The binder covers a mixed surface on a Knr4/Smi1-like domain-containing protein from Hypericibacter: acidic side chains, a patch of aromatic and other nonpolar residues, and glycine-rich loops with exposed backbone. The starting design is a 92-residue minibinder that meets this surface with helices 1 and 3. All structures and binding changes here are computed, not measured.

Target sequence: MSLKDFETAMRLIEENEDQADFVGPRDAALVDKAEKALGIKFPPSYRQFLLRLGAGSFGALEIYGVIDDEWEGSSVPDAVWYTLSERDEYDLPKHLLVIAAAGDGPLYCLKLGQEKEPPVIFYSPGLEEEEQDSEIAAADFGAFLLEGVRDELDA

Starting binder, the first incumbent: SEEEDLDELRKKIYEAKFKIEKAYYKVAKGKYEEAEEEVEELFKEYKKIFSLYNKQSKKGDPKKYGKIKRYLRYLLEDLIKAKEEIEEKLSQ

Predicted structure:
């Protein structure tokens, strides 16, 4: 499901290159290093995103990923830097991976756990745990990407 | 090079959008005056980025700088939205 949606999104991105602005494919060794730095395992669909696109934008849709291994002093759209910064400054739970921002406070996070392709949820830094409305934003990363690309194309 | 100039503009725009997100964290914590100060500084930063864009785009690839112009429009829209939301909170 997630990988099928990912491939559909990739075709749409390739058909609409004028809206695409990604850093490009990342080496598997760099992706493995990012997993180690975060202490997590990337879901297969998100790993494919890193290997093929890296990080970047499609229209107004910004998706954080992996740029290089200099995470200290990095910035958007570096997911490793963003996640580590949120852990350090705002106690982001270690099972959450930041993949995008809503633009008005909430973050889109992969909720890592036992699932091979976990859901994307909202997380609001600065709110206490009991104030979180961790609503599911997408069933998995592939759905998140496909829905986001389709929304940009319909805008 | 042109690609280095474009990358610098992208980085500045991304950094500004990140700071807007951080201003919303302060709004969530009720720190409205701090959020207002941060957004005011971001409007100044926006003007600097737009000035740099104008200077570079006159000599650059229109398609590539057209993407940068769209990102600047998005950034300005986000700044205006944040300013309006913070002003609403301060009036309560």
């Amino acid at each position: 499901m997630s990988l099928k949606d990912f491939e559909t999104a990739m075709r749409l991105i390739e058909e609409n290159e004028d809206q695409a602005d990604f850093v490009g494919p990342r080496d598997a060794a760099l992706v493995d290093k990012a997993e180690k730095a975060l202490g997590i395992k990337f879901p297969p669909s998100y790993r494919q995103f890193l290997l093929r696109l890296g990080a970047g934008s499609f229209g107004a849709l910004e998706i954080y990923g992996v740029i290089d291994d200099e995470w200290e002093g990095s910035s958007v759209p570096d997911a490793v830097w963003y996640t580590l910064s949120e852990r350090d400054e705002y106690d982001l739970p270690k099972h959450l991976l930041v993949i995008a921002a809503a633009g008005d406070g909430p973050l889109y996070c992969l909720k890592l756990g036992q699932e091979k392709e976990p859901p994307v949820i909202f997380y609001s830094p600065g709110l206490e745990e009991e104030e979180q409305d961790s609503e599911i934003a997408a069933a998995d990363f592939g759905a998140f990407l496909l829905e986001g690309v389709r929304d940009e194309l319909d805008a | 090079s042109e690609e280095e100039d474009l990358d610098e503009l992208r980085k500045k725009i991304y950094e500004a959008k990140f700071k807007i997100e951080k201003a919303y964290y302060k709004v969530a914590k009720g720190k409205y005056e701090e959020a207002e100060e941060e957004v005011e500084e971001l409007f100044k930063e926006y003007k600097k980025i737009f000035s740099l864009y104008n200077k570079q785009s006159k000599k650059g690839d229109p398609k590539k700088y057209g993407k940068i112009k769209r990102y600047l429009r998005y950034l300005l829209e986000d700044l205006i939205k944040a300013k309006e939301e913070i002003e609403e909170k301060l009036s309560q």

The first mutant swaps K to R at position 22 and K to L at position 67. Binder K22, in helix 1, forms a salt bridge with target E86; K67, in helix 3, touches target D18 and hydrogen-bonds to the A20 backbone. The variant is predicted to bind less strongly and is dropped. It has no reliable placement on the target. Leucine cannot make lysine's side-chain hydrogen bond, but either swap could be responsible.

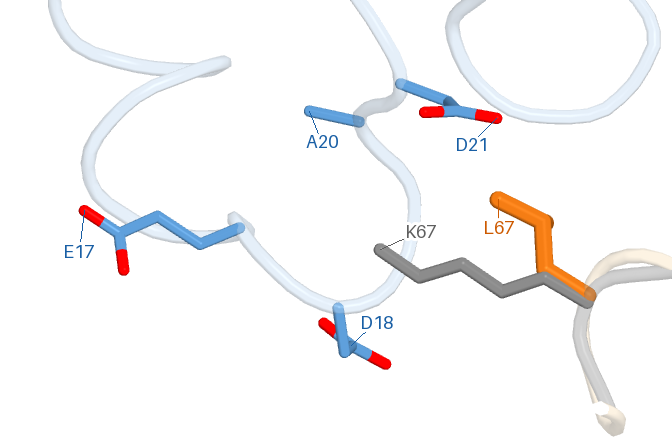
K to L at position 67, overlaid on the earlier pose near target E17, D18, A20 and D21, with the old side chain gray, the new one orange and target residues blue. These views use one predicted model apiece and draw its polar contacts as dashes; the text counts only contacts that most of the models share.

Next is A to P at position 28, where helix 1 rests against target L127. The mutant binds worse, by prediction, and is set aside. Its position on the target is uncertain; proline lacks a backbone NH and may distort the helix.

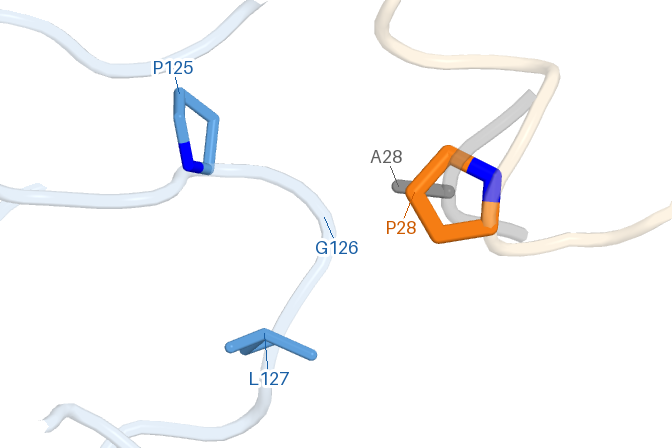
A to P at position 28, beside target P125, G126 and L127.

E to K at position 15 reverses the charge of a helix 1 residue with no steady target contact. This swap weakens predicted affinity, so the starting design stays. No dependable complex emerges, and the contacts do not explain the loss.

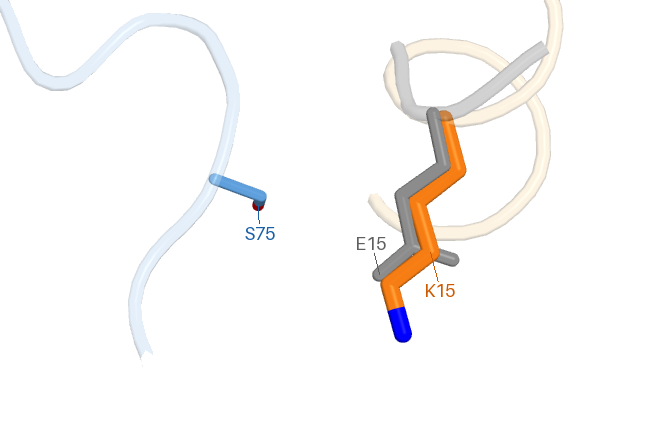
E to K at position 15, near target S75.

Y to F at position 14 removes a hydroxyl from helix 1. The tyrosine hydrogen-bonds to target S57 and lies against E62, V76 and P77. The swap is expected to raise affinity greatly, and this mutant becomes the incumbent. F14 touches target S57 and E62. Elsewhere, binder E15 gains a hydrogen bond to target S75, A28 reaches target G126, and K67 forms a salt bridge with target D21. Burying the hydroxyl may have cost more than its hydrogen bond repaid.

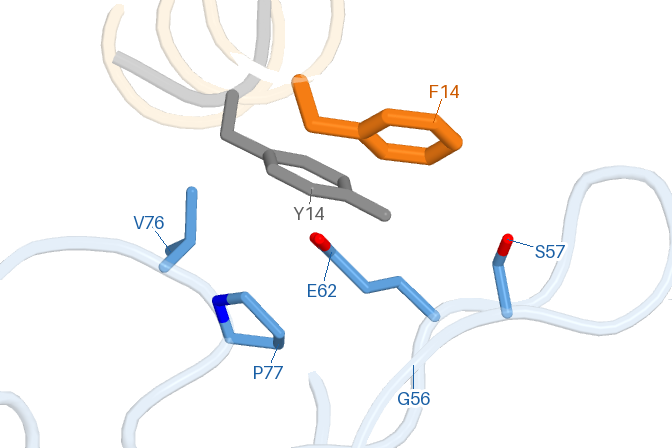
Y to F at position 14, among target G56, S57, E62, V76 and P77.

One turn along, F to Y at position 18 adds a hydroxyl to a ring nestled against target V76, W81 and Y82. Modelled binding strengthens, and the swap joins the incumbent. Y18 has the same partners, so the contacts leave the gain unexplained; perhaps this site lets a polar tip stay hydrated.

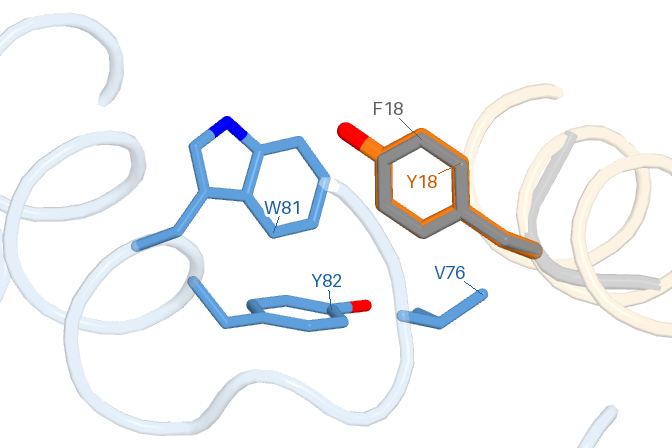
F to Y at position 18, against target V76, W81 and Y82.

R to N at position 10 replaces a helix 1 arginine that leans on target D21 and forms a salt bridge with it. The variant is predicted to bind far less strongly and is discarded. It cannot be placed with confidence. Short, neutral asparagine probably lacks both the reach and the charge to hold the aspartate.

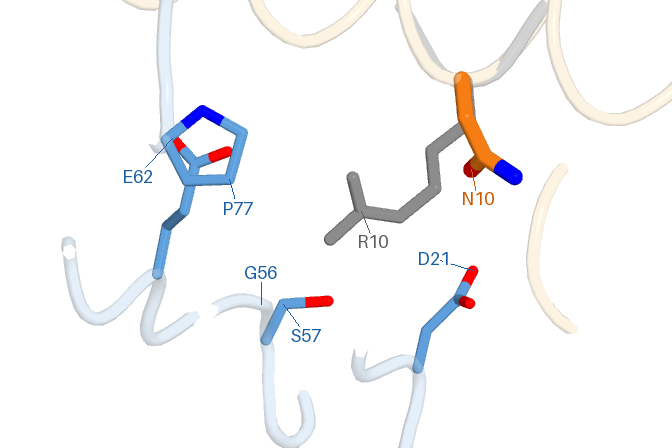
R to N at position 10, overlaid on the earlier pose near target D21, G56, S57, E62 and P77.

Y to V at position 25 shrinks a helix 1 residue that hydrogen-bonds to target E86 and sits against E86, Y90 and P125. The mutant binds about equally in the prediction, and the incumbent keeps Y25. Valine still touches target Y90 and P125 but loses E86, while binder K22 loses a salt bridge to target E89. The nonpolar contacts seem to matter more here than the hydrogen bond.

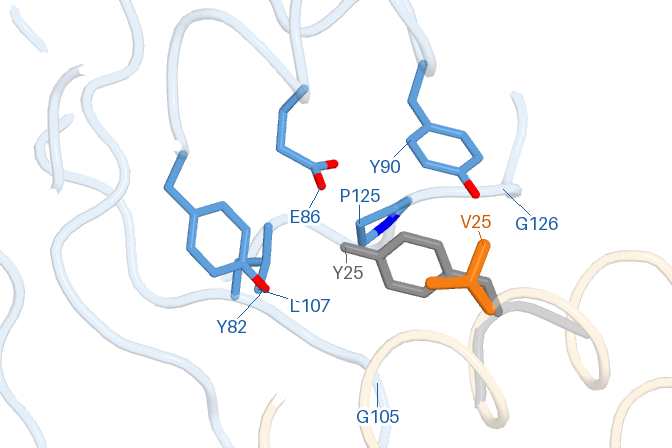
Y to V at position 25, with target E86, Y90 and P125 among its neighbours.

Y to R at position 25 puts a positive charge where the same tyrosine meets target E86, Y90 and P125. This swap sharply weakens computed affinity and is rejected. Arginine forms a salt bridge with target E86 and keeps the other two partners, but binder F14 loses target S57 and binder E15 loses target S75, despite some new contacts elsewhere. A charged group may be poorly suited to this partly nonpolar site, even with an acid nearby.

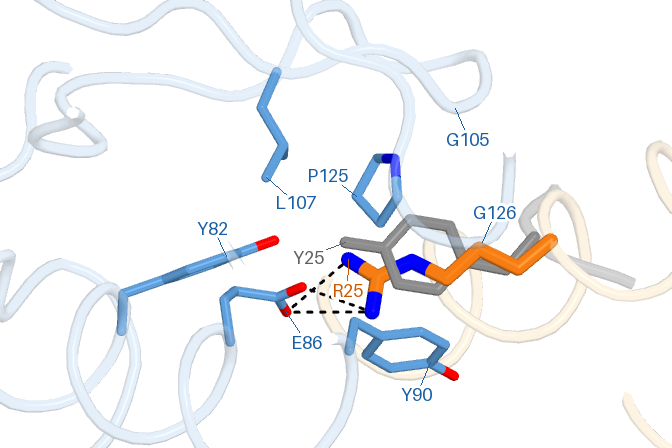
Y to R at position 25, near target Y82, E86, Y90 and P125.

The next mutant combines F to Y at position 14 with Y to V at position 25. In the incumbent, F14 touches target S57 and E62, and Y25 touches target E86, Y90 and P125. The pair is expected to lower affinity greatly and is not kept. Y14 regains its hydrogen bond to target S57, V25 holds target Y90 and P125, and binder E15 loses target S75. Since valine alone makes little difference, the restored hydroxyl is the likelier cause.

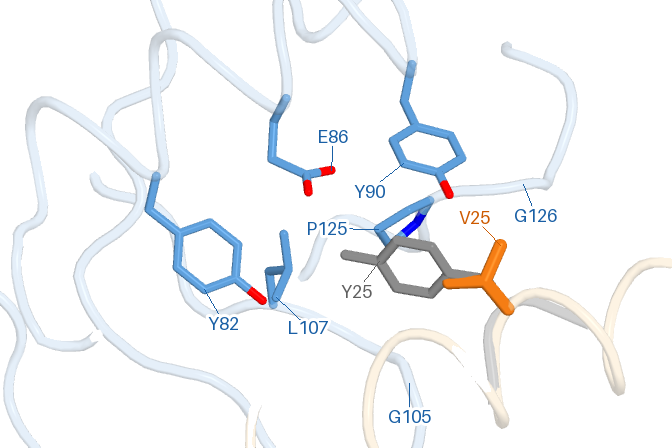
Y to V at position 25 in the double mutant, near target E86, Y90 and P125.

E to I at position 8 makes a helix 1 residue nonpolar; the glutamate has no consistent target partner. Modelled binding stays about as it is, and so the incumbent stands. Isoleucine has no steady partner either, which probably explains the tolerance, although binder K81 gains a salt bridge to target D104.

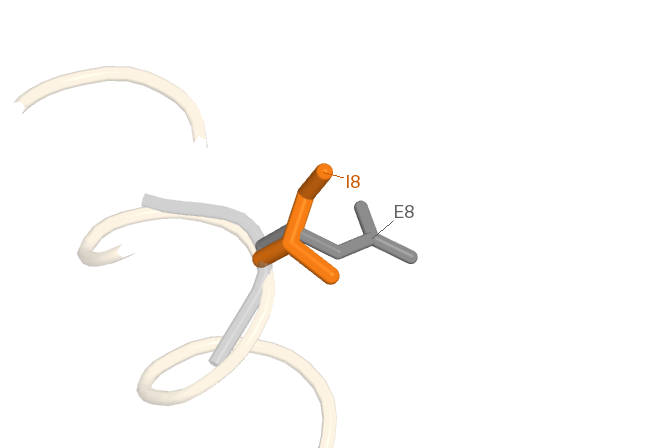
E to I at position 8, with no target residue close enough to draw.

Y to R at position 24 and Y to L at position 25 replace adjacent helix 1 rings. Y24 covers the target's G103, D104 and G105 loop, while Y25 meets target E86, Y90 and P125. The variant is predicted to bind much less strongly and is dropped. No trustworthy pose results. Tolerance of valine at 25 casts suspicion on losing the flat Y24 ring, but neither swap is tested alone.

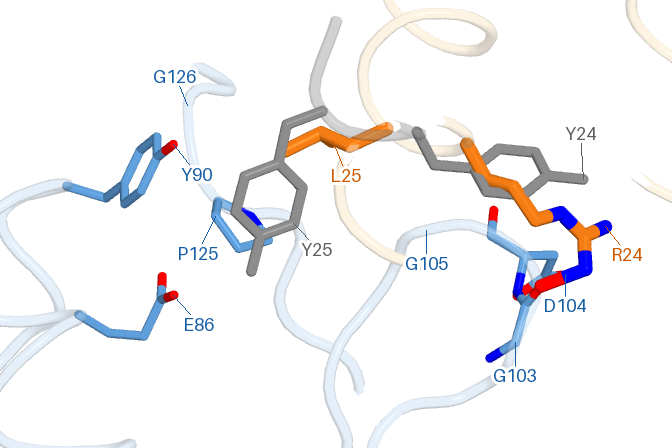
Y to R at position 24 and Y to L at position 25, near target E86, Y90, G103, D104, G105 and P125.

K to P at position 22 removes a lysine that pairs with target E86 and E89. The mutant binds far worse, as computed, and K22 stays. The complex is poorly defined. Proline cannot form either salt bridge and probably also kinks the helix that carries most of the interface.

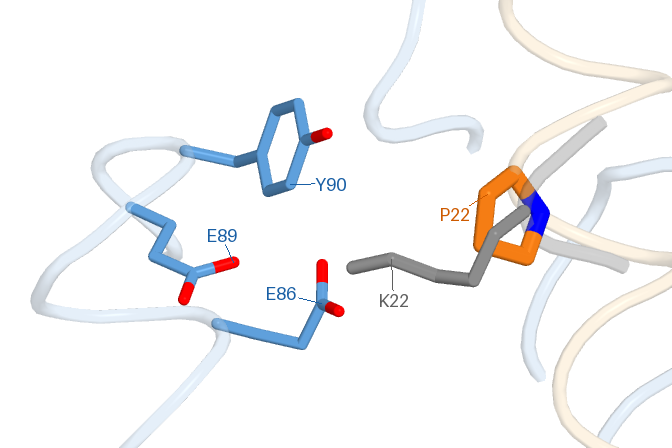
K to P at position 22, overlaid on the earlier pose near target E86, E89 and Y90.

K to I at position 29 comes with R to K at position 70. K29, in helix 1, touches target G126; R70, in helix 3, hydrogen-bonds to the target's D18 backbone. Together the swaps greatly weaken predicted affinity, and neither is kept. I29 only grazes target G126, K70 finds no steady partner, and binder F14 and E21 lose target S57 and L107, respectively. Both edges of the interface may loosen, though the two effects cannot be separated.

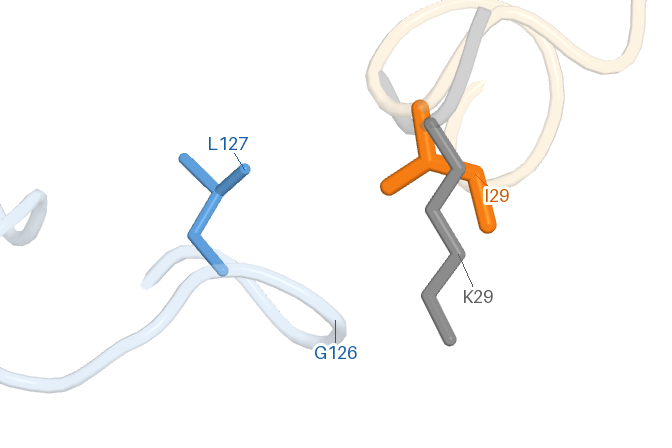
K to I at position 29, beside target G126 and L127.

Another mutant swaps N to E at position 54 and Y to K at position 71. N54, in helix 2, has no regular target contact; Y71, in helix 3, hydrogen-bonds to target D21. The pair is expected to raise affinity, and both swaps enter the incumbent. K71 lies against target D21, forms a salt bridge with it and hydrogen-bonds to target S57. Binder F14 leaves S57 and gains target Y64, V76 and P77. E54 remains without a partner, so the lysine's charge pairing is the more plausible explanation, though no mutant isolates it.

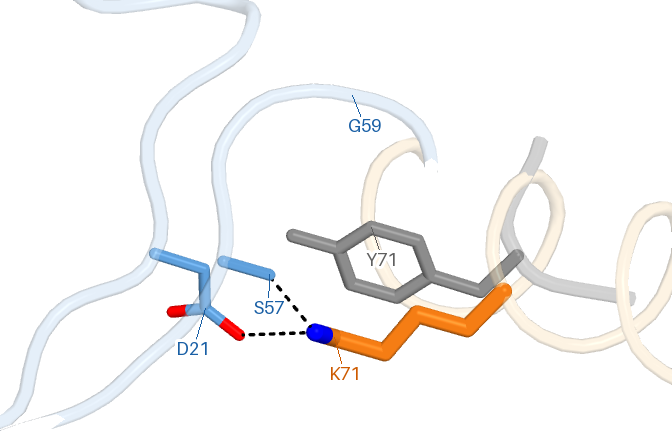
Y to K at position 71, near target D21, S57 and G59.

F to Y at position 14 is now paired with K to A at position 89. F14 sits among target Y64, V76, P77, W81 and Y82, while K89, in helix 3, makes no lasting contact. Modelled binding weakens, and the incumbent holds. Y14 touches target E62, V76 and P77 but none of those aromatics, and A89 gains no partner. The hydroxyl may draw the ring out of its nonpolar seat.

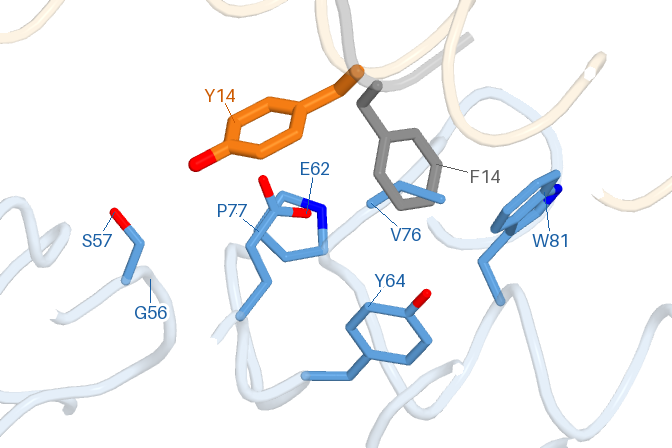
F to Y at position 14, among target E62, Y64, V76, P77 and W81.

K to Y at position 67 replaces a lysine that hydrogen-bonds to the target backbone at E17 and A20 and touches target D18 and D21. The variant is predicted to bind less strongly and is set aside. Tyrosine keeps these contacts except the bond to A20. Losing that bond, along with a positive charge beside several acids, probably accounts for the decline.

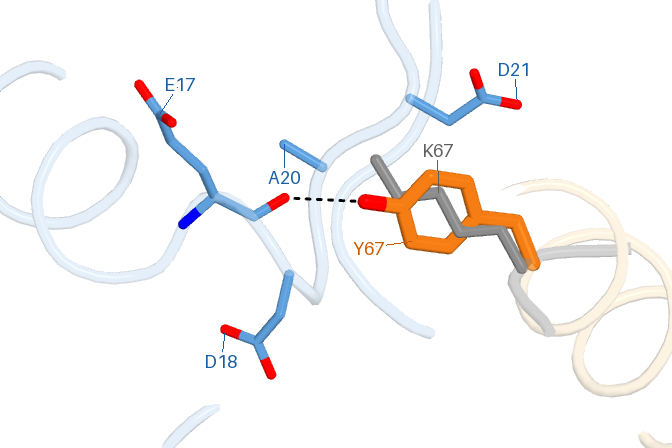
K to Y at position 67, near target E17, D18, A20 and D21.

F to Y at position 14 is then made alone, on the ring surrounded by target Y64, V76, P77, W81 and Y82. The mutant binds far worse, by prediction, and F14 stays. Y14 again touches only target E62, V76 and P77, and binder K81 loses its salt bridge to target D104. This isolates the hydroxyl, which likely fits poorly in these nonpolar surroundings.

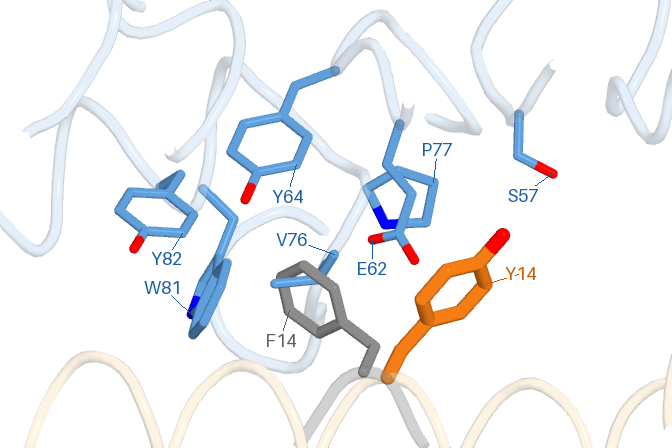
F to Y at position 14, with target S57, E62, Y64, V76, P77, W81 and Y82.

F to Y at position 14 is also combined with Y to H at position 18. Both original rings touch target W81 and Y82, and F14 also reaches target Y64, V76 and P77. These swaps greatly weaken computed affinity and are rejected. Y14 again loses the target's aromatics, H18 touches target V76, W81 and Y82, and binder E21 loses a hydrogen bond to the target's D104 backbone. Y14 alone could explain the result, so histidine's effect is unknown.

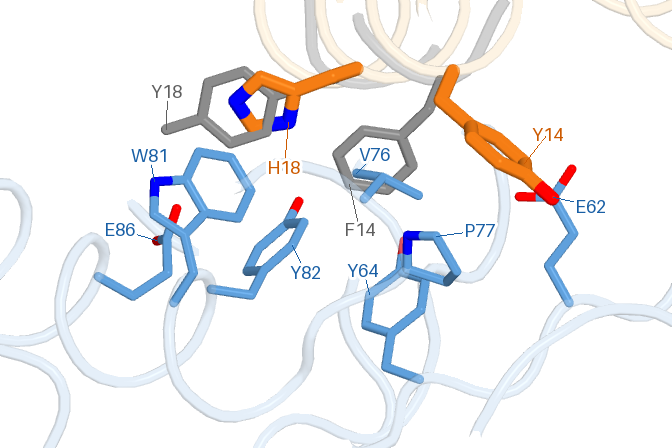
F to Y at position 14 and Y to H at position 18, near target E62, Y64, V76, P77, W81 and Y82.

The best design carries Y to F at position 14, F to Y at position 18, N to E at position 54 and Y to K at position 71. It is predicted to bind far better than the start, with a confidently modelled interface.

Final binder sequence: SEEEDLDELRKKIFEAKYKIEKAYYKVAKGKYEEAEEEVEELFKEYKKIFSLYEKQSKKGDPKKYGKIKRKLRYLLEDLIKAKEEIEEKLSQ

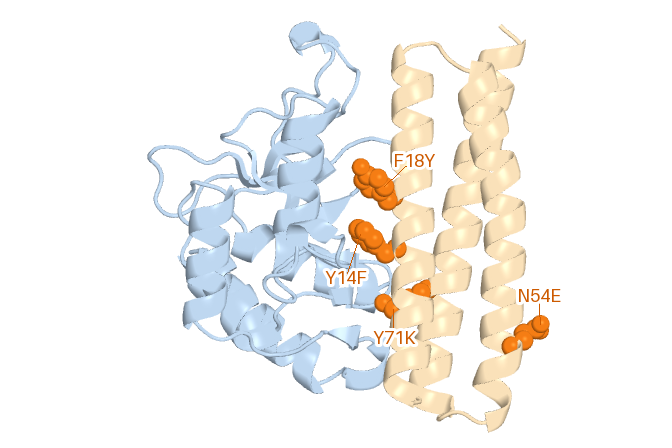
The whole final complex, with the target pale blue, the binder pale orange and side chains that differ from the start as orange spheres.

The predictions favor a binder with an aromatic centre on helix 1: phenylalanine at 14 against target Y64, V76, P77, W81 and Y82, and tyrosine at 18 beside it. Around this they favor long, positive side chains facing the target's acids, with R10 and K71 at target D21 and K67 along the neighbouring backbone. Binder K17, K22 and K81 pair with target E62, E86 and D104, respectively, and R70 bonds to the target's D18 backbone, though their separate contributions are not established.

Along the target's loops, the favored design keeps binder E21 for backbone hydrogen bonds, Y24 and Y74 as flat covers, and a small A28. Position 25 accepts tyrosine or valine against target Y90 and P125. The predictions argue against tyrosine at 14, arginine at 25, lysine at 15, neutral replacements at 10 or 67, and proline in the contacting stretch of helix 1.